The target was a gamma-glutamylcyclotransferase from Rhizobiaceae, or possibly one domain of that protein.

Target sequence: MDLTQMMERCPGATLVGFGYLPDHVLCFPRRSKNRGCGVSSVEPKIGHDTWGIVWKLSEADLAALDKSEGYRRDRDPTANAYNRITVTINLNGRQLETETYVASPQEGSHLPNSAYLKHLRDGASHHGLPEAYQSFLAALPDDQSTL

The starting design was a 63-residue minibinder: SINYSEEDLEKTKKEIEAFIAEGAKKGEGQAIMEMLVELQEKAKGNPKLMKVFIEVIKFYENQ

A model of the two together, with the target as the first chain:
């Protein structure tokens, strides 16, 4: 989720920093009807880190974000597009509990578009994220790939 | 206690943008992120400075 989009969706959001979720790998388990491509999530995988921006949200901002992500607590999780879960991340060498959204998987192959991957790759380069993570992002196929 | 003129705000924005552009080239995103965190905190209750914050995060994302 990028900086500009977060400020538009959640005007009260306070930037905290850049952190990573240990033992999780970036994946694309479902398709967005509106975008026509795979959308990002994370899944457990020992030895992998997934990097992201950490925000502090008000209760009202979090409720708005839940609506945007298609998460409702009062129904079967499989009916939600994304489910909000509590995870422990590393931020500047300290562990924090935070919330993240995990996509409900759909059958089939789902790939992100090239613009989304460019955004991830540029952000990783600009932020100086670990070379292994940048190499991982560089190897991801997009929805125009001939895999 | 921040009573900047519009000229002073524009100068500050340009200096921040230069810092961001140089840091992005060098992969120094940690320093940029730390500056953005502080800028947002200073901008609380200051609408003109909050506008600068929004503009500079857009600038950073377009690098």
């Amino acid at each position: 989720m990028d900086l500009t989009q977060m400020m538009e969706r959640c005007p009260g959001a306070t930037l905290v920093g850049f952190g990573y979720l240990p033992d999780h790998v970036l994946c694309f388990p479902r398709r967005s009807k509106n975008r026509g491509c795979g959308v990002s999530s994370v899944e457990p995988k020992i030895g992998h880190d997934t990097w992201g921006i950490v925000w502090k949200l008000s209760e009202a901002d979090l409720a708005a974000l839940d609506k945007s992500e298609g998460y409702r607590r009062d129904r079967d999780p499989t009916a939600n597009a994304y489910n909000r879960i509590t995870v422990t991340i590393n931020l500047n060498g300290r562990q924090l509990e935070t919330e993240t959204y995990v996509a409900s998987p759909q059958e089939g192959s789902h790939l992100p578009n090239s613009a989304y991957l460019k955004h991830l790759r540029d952000g990783a380069s600009h932020h100086g994220l670990p070379e292994a993570y940048q190499s991982f992002l560089a190897a991801l196929p997009d929805d125009q790939s001939t895999l | 206690s921040i009573n900047y003129s519009e000229e002073d705000l524009e100068k500050t924005k340009k200096e921040i943008e230069a810092f961001i552009a140089e840091g992005a080239k060098k992969g120094e995103g940690q320093a940029i992120m730390e500056m953005l965190v502080e800028l947002q905190e200073k901008a609380k209750g200051n609408p003109k400075l909050m506008k600068v914050f929004i503009e500079v995060i857009k600038f950073y994302e377009n690098q």

The site on the target comprised a helical patch (L3, T4 and M7, beside D2), a strand from T14 to F18, a helical stretch from S125 to H127, and nearby loop residues including N92. All structures were predicted, and each effect came from comparing modelled interfaces rather than from measurement. Substitutions were made in the binder and judged against the baseline, the best design up to that point.

## Design 1: L36I, K58R and E61D

With L36I, K58R and E61D, the modelled complex seemed about as tightly bound as the baseline. In helix 2, I36 still lay against target L15. In helix 3, R58 only grazed target T4, while the shorter D61 lost packing there but retained hydrogen bonds to T4 and the target's L3–T4 backbone. This preserved bonding may explain the tolerance. The substitutions were not kept.

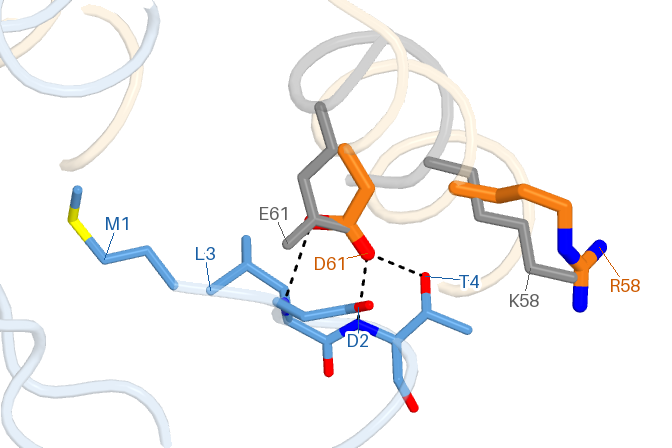
E61D and K58R near target D2, L3 and T4, with old side chains gray, new ones orange and target residues blue. In every panel, a dashed line is a polar contact in that particular model; a bond that most other predictions lack is treated as absent in the text.

## Design 2: Q30A, I57S and E61T

For Q30A, I57S and E61T, predicted binding deteriorated sharply, and no reliable pose emerged. Alanine could not reproduce Q30's hydrogen bond to target N92, serine offered little to the nonpolar target L3 and M7, and threonine removed the carboxylate at 61. Any of these could have contributed.

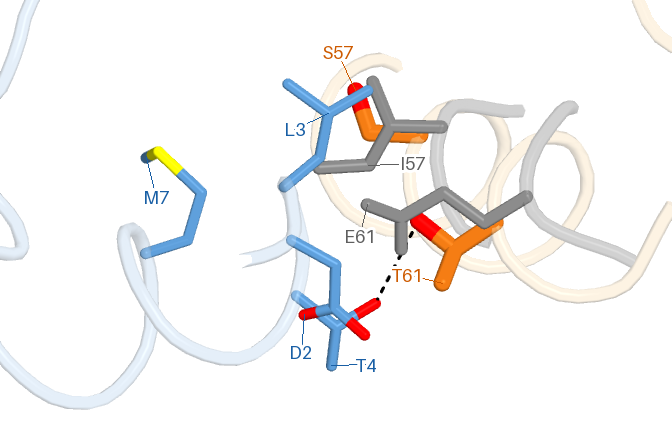
E61T and I57S with target D2, L3, T4 and M7.

## Design 3: G23S and L36T

G23S and L36T were expected to lower affinity, and the binder's placement became uncertain. In helix 1, G23 had scarcely reached target H126, whereas L36 had rested on target L15. A smaller, polar threonine may have suited that leucine poorly, although serine's part could not be separated.

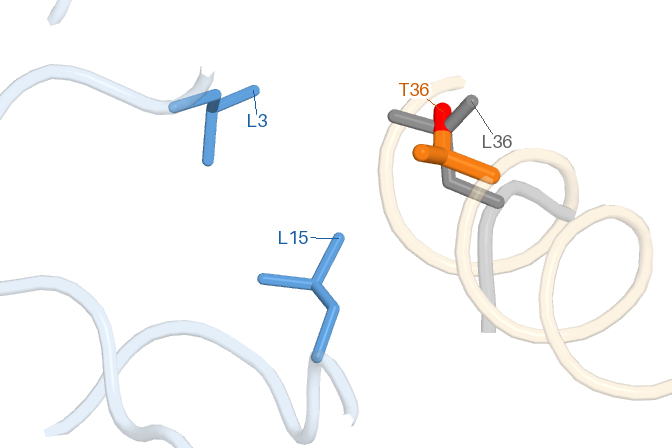
L36T with target L3 and L15.

## Design 4: V37I and Q63V

V37I and Q63V appeared to leave modelled binding essentially unaffected and were not retained. I37 covered target L15 and V16 as valine had, suggesting room for either branched side chain. The terminal V63 gained packing against target H126, while Q30 lost its hydrogen bond to target N92.

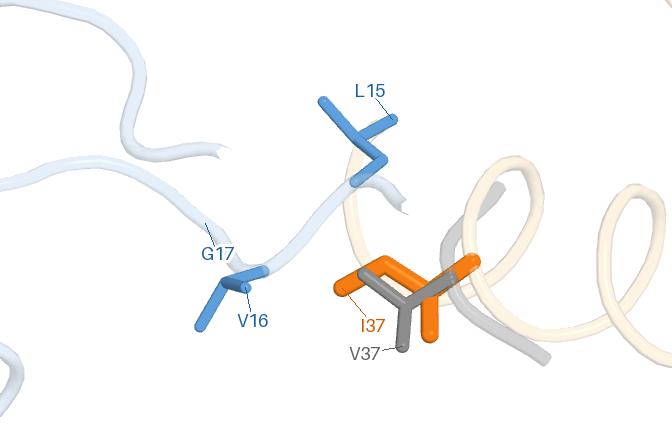
V37I with target L15, V16 and G17.

## Design 5: L36M and Q40E

The L36M and Q40E variant was predicted to bind less tightly than the baseline, with no dependable pose. In helix 2, Q40 had lain against target T14 and hydrogen-bonded to the backbone of target A13 and L15. Glutamate lacks glutamine's donor group and might have faced backbone carbonyls unfavourably. Methionine could also have altered packing on target L15.

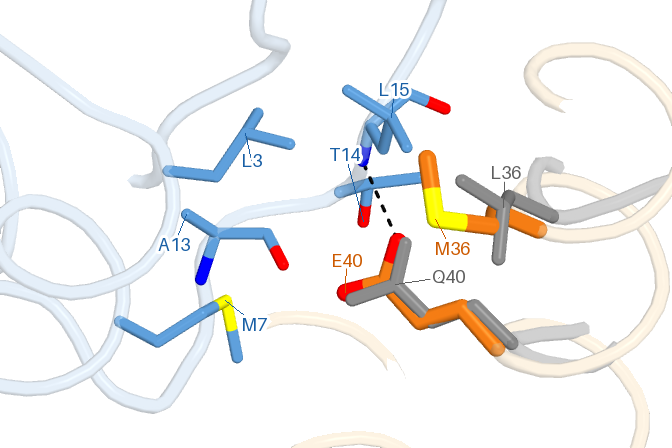
Q40E and L36M with target L3, M7, A13, T14 and L15.

## Design 6: A24R

The A24R variant associated less readily in the prediction, and its pose was unresolved. A24, in helix 1, had sat against target H126, where a long, charged arginine was probably difficult to accommodate.

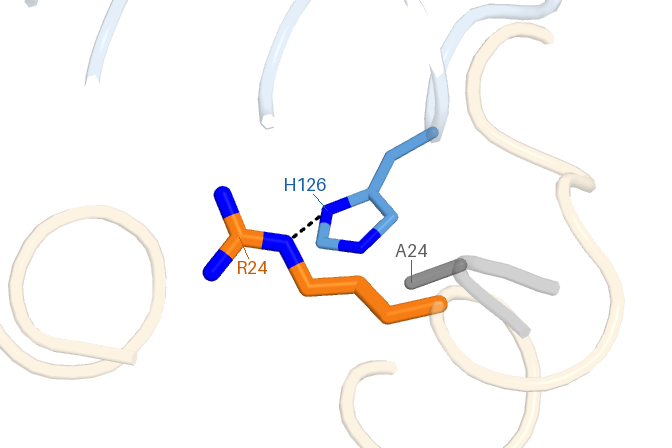
A24R with target H126.

## Design 7: L36M and Q40I

With L36M and Q40I, the modelled complex seemed far more loosely bound and had no trustworthy pose. Since design 5 shared L36M, the larger loss pointed to isoleucine at 40. Unlike glutamine or glutamate, its side chain cannot hydrogen-bond to the target strand at all.

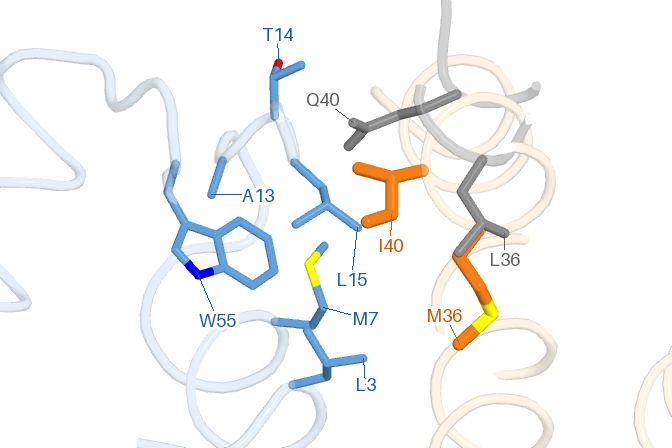
Q40I and L36M with target L3, M7, A13, T14, L15 and W55.

## Design 8: E15K and E61D

For E15K and E61D, predicted binding improved, and this design became the baseline. Position 15, in helix 1, had no persistent target contact before or after. D61 again preserved the hydrogen bonds to target L3 and T4, despite the like charge of target D2 nearby, while G27 lost its backbone bond to target G128. The contacts did not explain the gain, and E61D had also appeared in the neutral design 1.

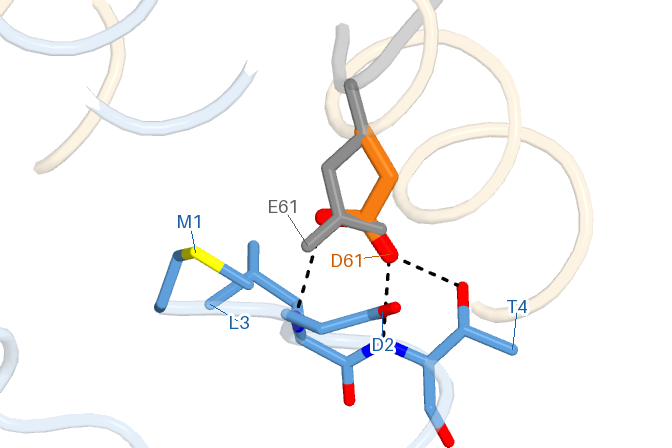
E61D with target M1, D2, L3 and T4.

## Design 9: D61F

D61F was expected to lower affinity greatly, leaving no credible pose. Aspartate had bonded to the backbone at the start of the target's L3–T4 helix, where exposed amide groups typically welcome a carboxylate. A bulky phenyl ring could not accept such bonds, which probably outweighed any relief of repulsion from target D2.

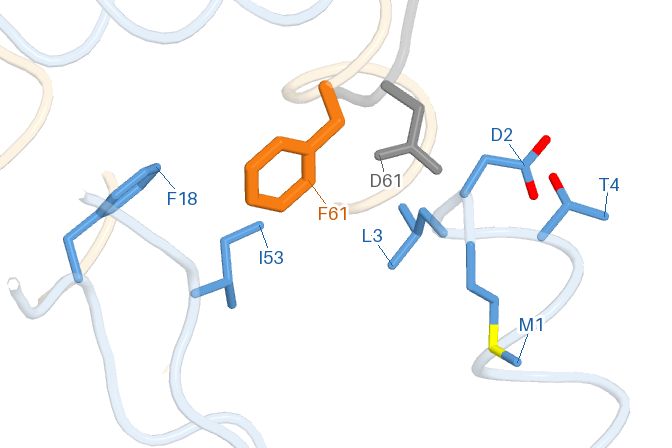
D61F with target residues including D2, L3 and T4.

## Design 10: Q30P, I57L and Q63E

Q30P, I57L and Q63E appeared to impair modelled binding, and the new contacts could not be established. Proline removed the side chain bonded to target N92 and may have distorted helix 2. Leucine changed the shape presented to target L3 and M7, and glutamate added charge where Q63 had formed a backbone hydrogen bond with target H126. No single cause was isolated.

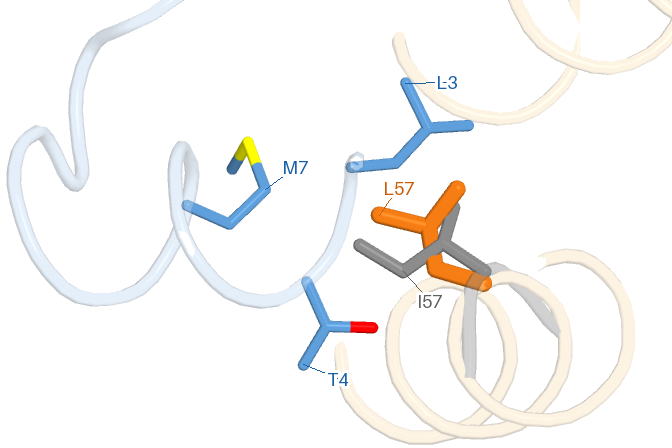
I57L with target L3, T4 and M7.

## Design 11: G29A and Q63N

The G29A and Q63N variant was predicted to bind less tightly than the baseline. In helix 2, A29 touched target H127 but lost glycine's backbone bond to target H126. N63 also lost its predecessor's bond to that histidine, and A24 no longer lay against it. A new backbone bond between Y60 and target H126 apparently did not compensate.

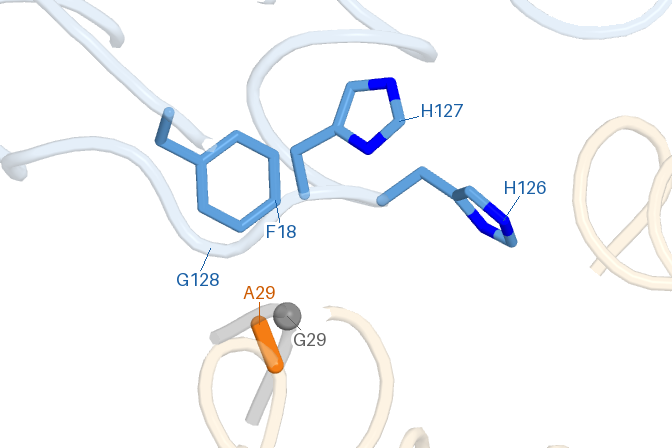
G29A with target F18, H126, H127 and G128.

## Design 12: M33I, Q40T and D61S

The M33I, Q40T and D61S variant associated far less readily in the prediction, without a well-defined pose. M33 had stretched across target L15 and G17, which a branched isoleucine might not match. Threonine and serine can hydrogen-bond, but may have been too short to replace Q40 at the target strand and D61 at the target helix.

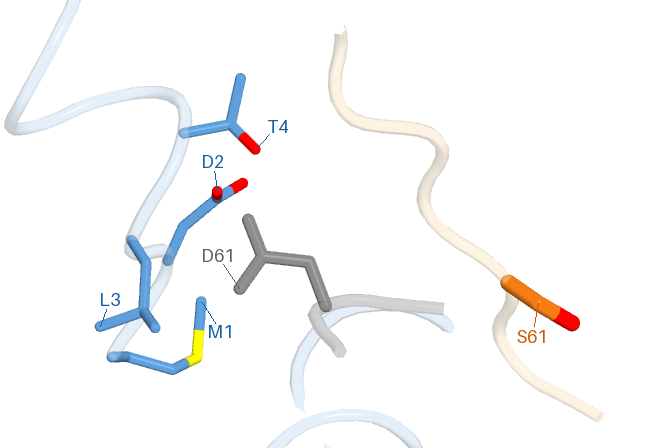
D61S with target M1, D2, L3 and T4, the variant laid onto the earlier design's pose.

## Design 13: A24S, G29Q and I57V

With A24S, G29Q and I57V, the modelled complex seemed far more tightly bound, and this design became the baseline. Q29 packed against target F18 and H127 and hydrogen-bonded to the backbone of target H126, combining contacts that neither glycine nor alanine had offered together. S24 no longer held target H126, but Y60 gained packing and a backbone bond there. V57 still met target L3 and M7.

Elsewhere, Q40 gained packing on target L15 but lost its bond to target A13, while L36 and I54 lost contact with target L15 and M7, respectively. Q29 was a plausible source of the gain, but was never tested alone.

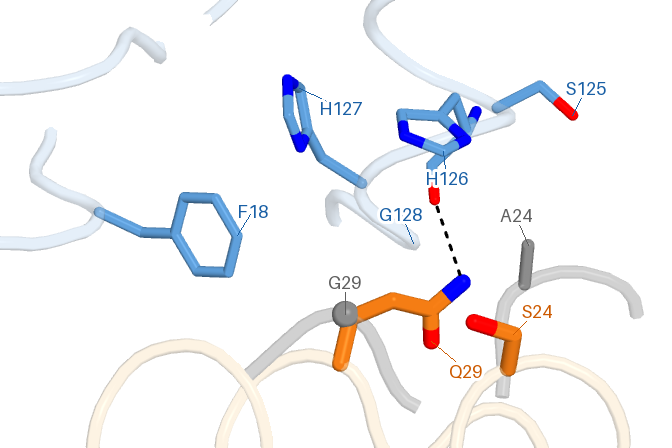
G29Q and A24S with target F18, S125, H126, H127 and G128.

## Design 14: K14A and Q63N

For K14A and Q63N, predicted binding deteriorated. Position 14, in helix 1, made no lasting target contact in either form, and N63 only brushed target H126, as Q63 had. The contacts offered no explanation, although Q63N had also accompanied the decline in design 11.

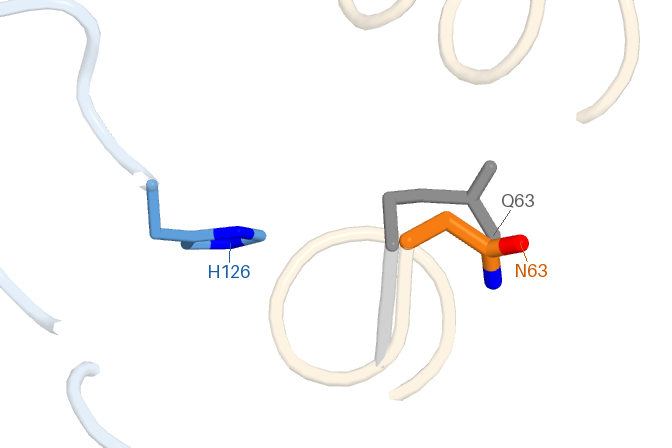
Q63N with target H126.

## Design 15: I2P

I2P was expected to raise affinity, and it was carried into the baseline. Neither residue in this N-terminal loop position made steady contact with the target. The effect was presumably indirect, perhaps through proline restricting the flexible end of the chain.

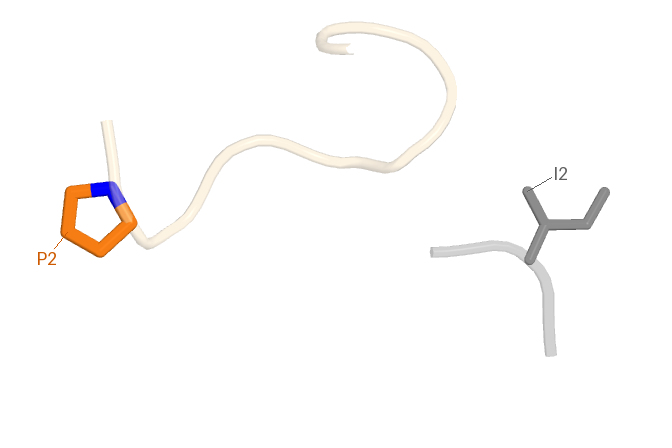
I2P, with the old binder laid onto the new pose and no target residue close enough to be drawn.

## Design 16: Q40N and Y60L

Q40N and Y60L appeared to impair modelled binding severely. N40 still bonded to the backbone of target L15 but no longer packed on target T14 or L15. In helix 3, L60 touched target L3 and H126, yet lost tyrosine's packing on target H127 and its hydrogen bonds to both histidines. Contacts from Q29 to target F18, Q30 to target N92 and V57 to target M7 also disappeared. New bonds from K44 to the backbone of target G12 and A13, and renewed L36 packing on target L15, apparently could not offset these losses.

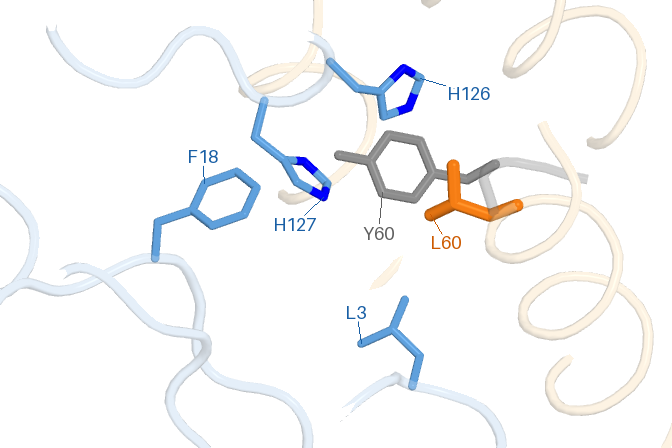
Y60L with target L3, F18, H126 and H127.

## The resulting design

The best design was design 15, carrying I2P, E15K, A24S, G29Q, I57V and E61D. It was predicted to bind far better than the starting design, with a confidently modelled interface.

Final sequence: SPNYSEEDLEKTKKKIEAFIAEGSKKGEQQAIMEMLVELQEKAKGNPKLMKVFIEVVKFYDNQ

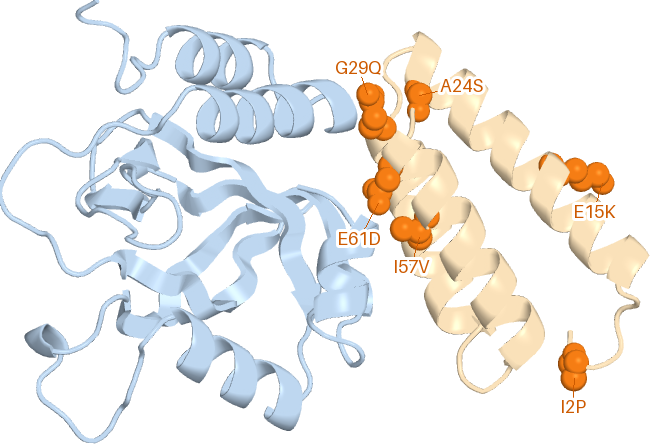
The final complex, with the target pale blue, the binder pale orange and side chains differing from the start shown as orange spheres.

The predictions favoured a binder whose helices 2 and 3 combined nonpolar packing with hydrogen bonds to the target backbone. Along the target strand, these roles fell to M33, valine or isoleucine at 37, and the long amide of Q40, while Q30 reached target N92. At the target's first helix, the preferred arrangement placed F53 and V57 against the L3–M7 patch and a carboxylate at 61 beside the L3–T4 backbone. Target H126 and H127 were best served by Q29 and Y60, both able to pack and hydrogen-bond.

The predictions most directly disfavoured arginine at 24 and phenylalanine at 61. Every design that replaced Q40, Q30, M33 or Y60, or removed the acid at 61, also fared worse, although most changed several positions together. Finally, the gain from proline at 2 suggested that positions away from the interface deserved attention too.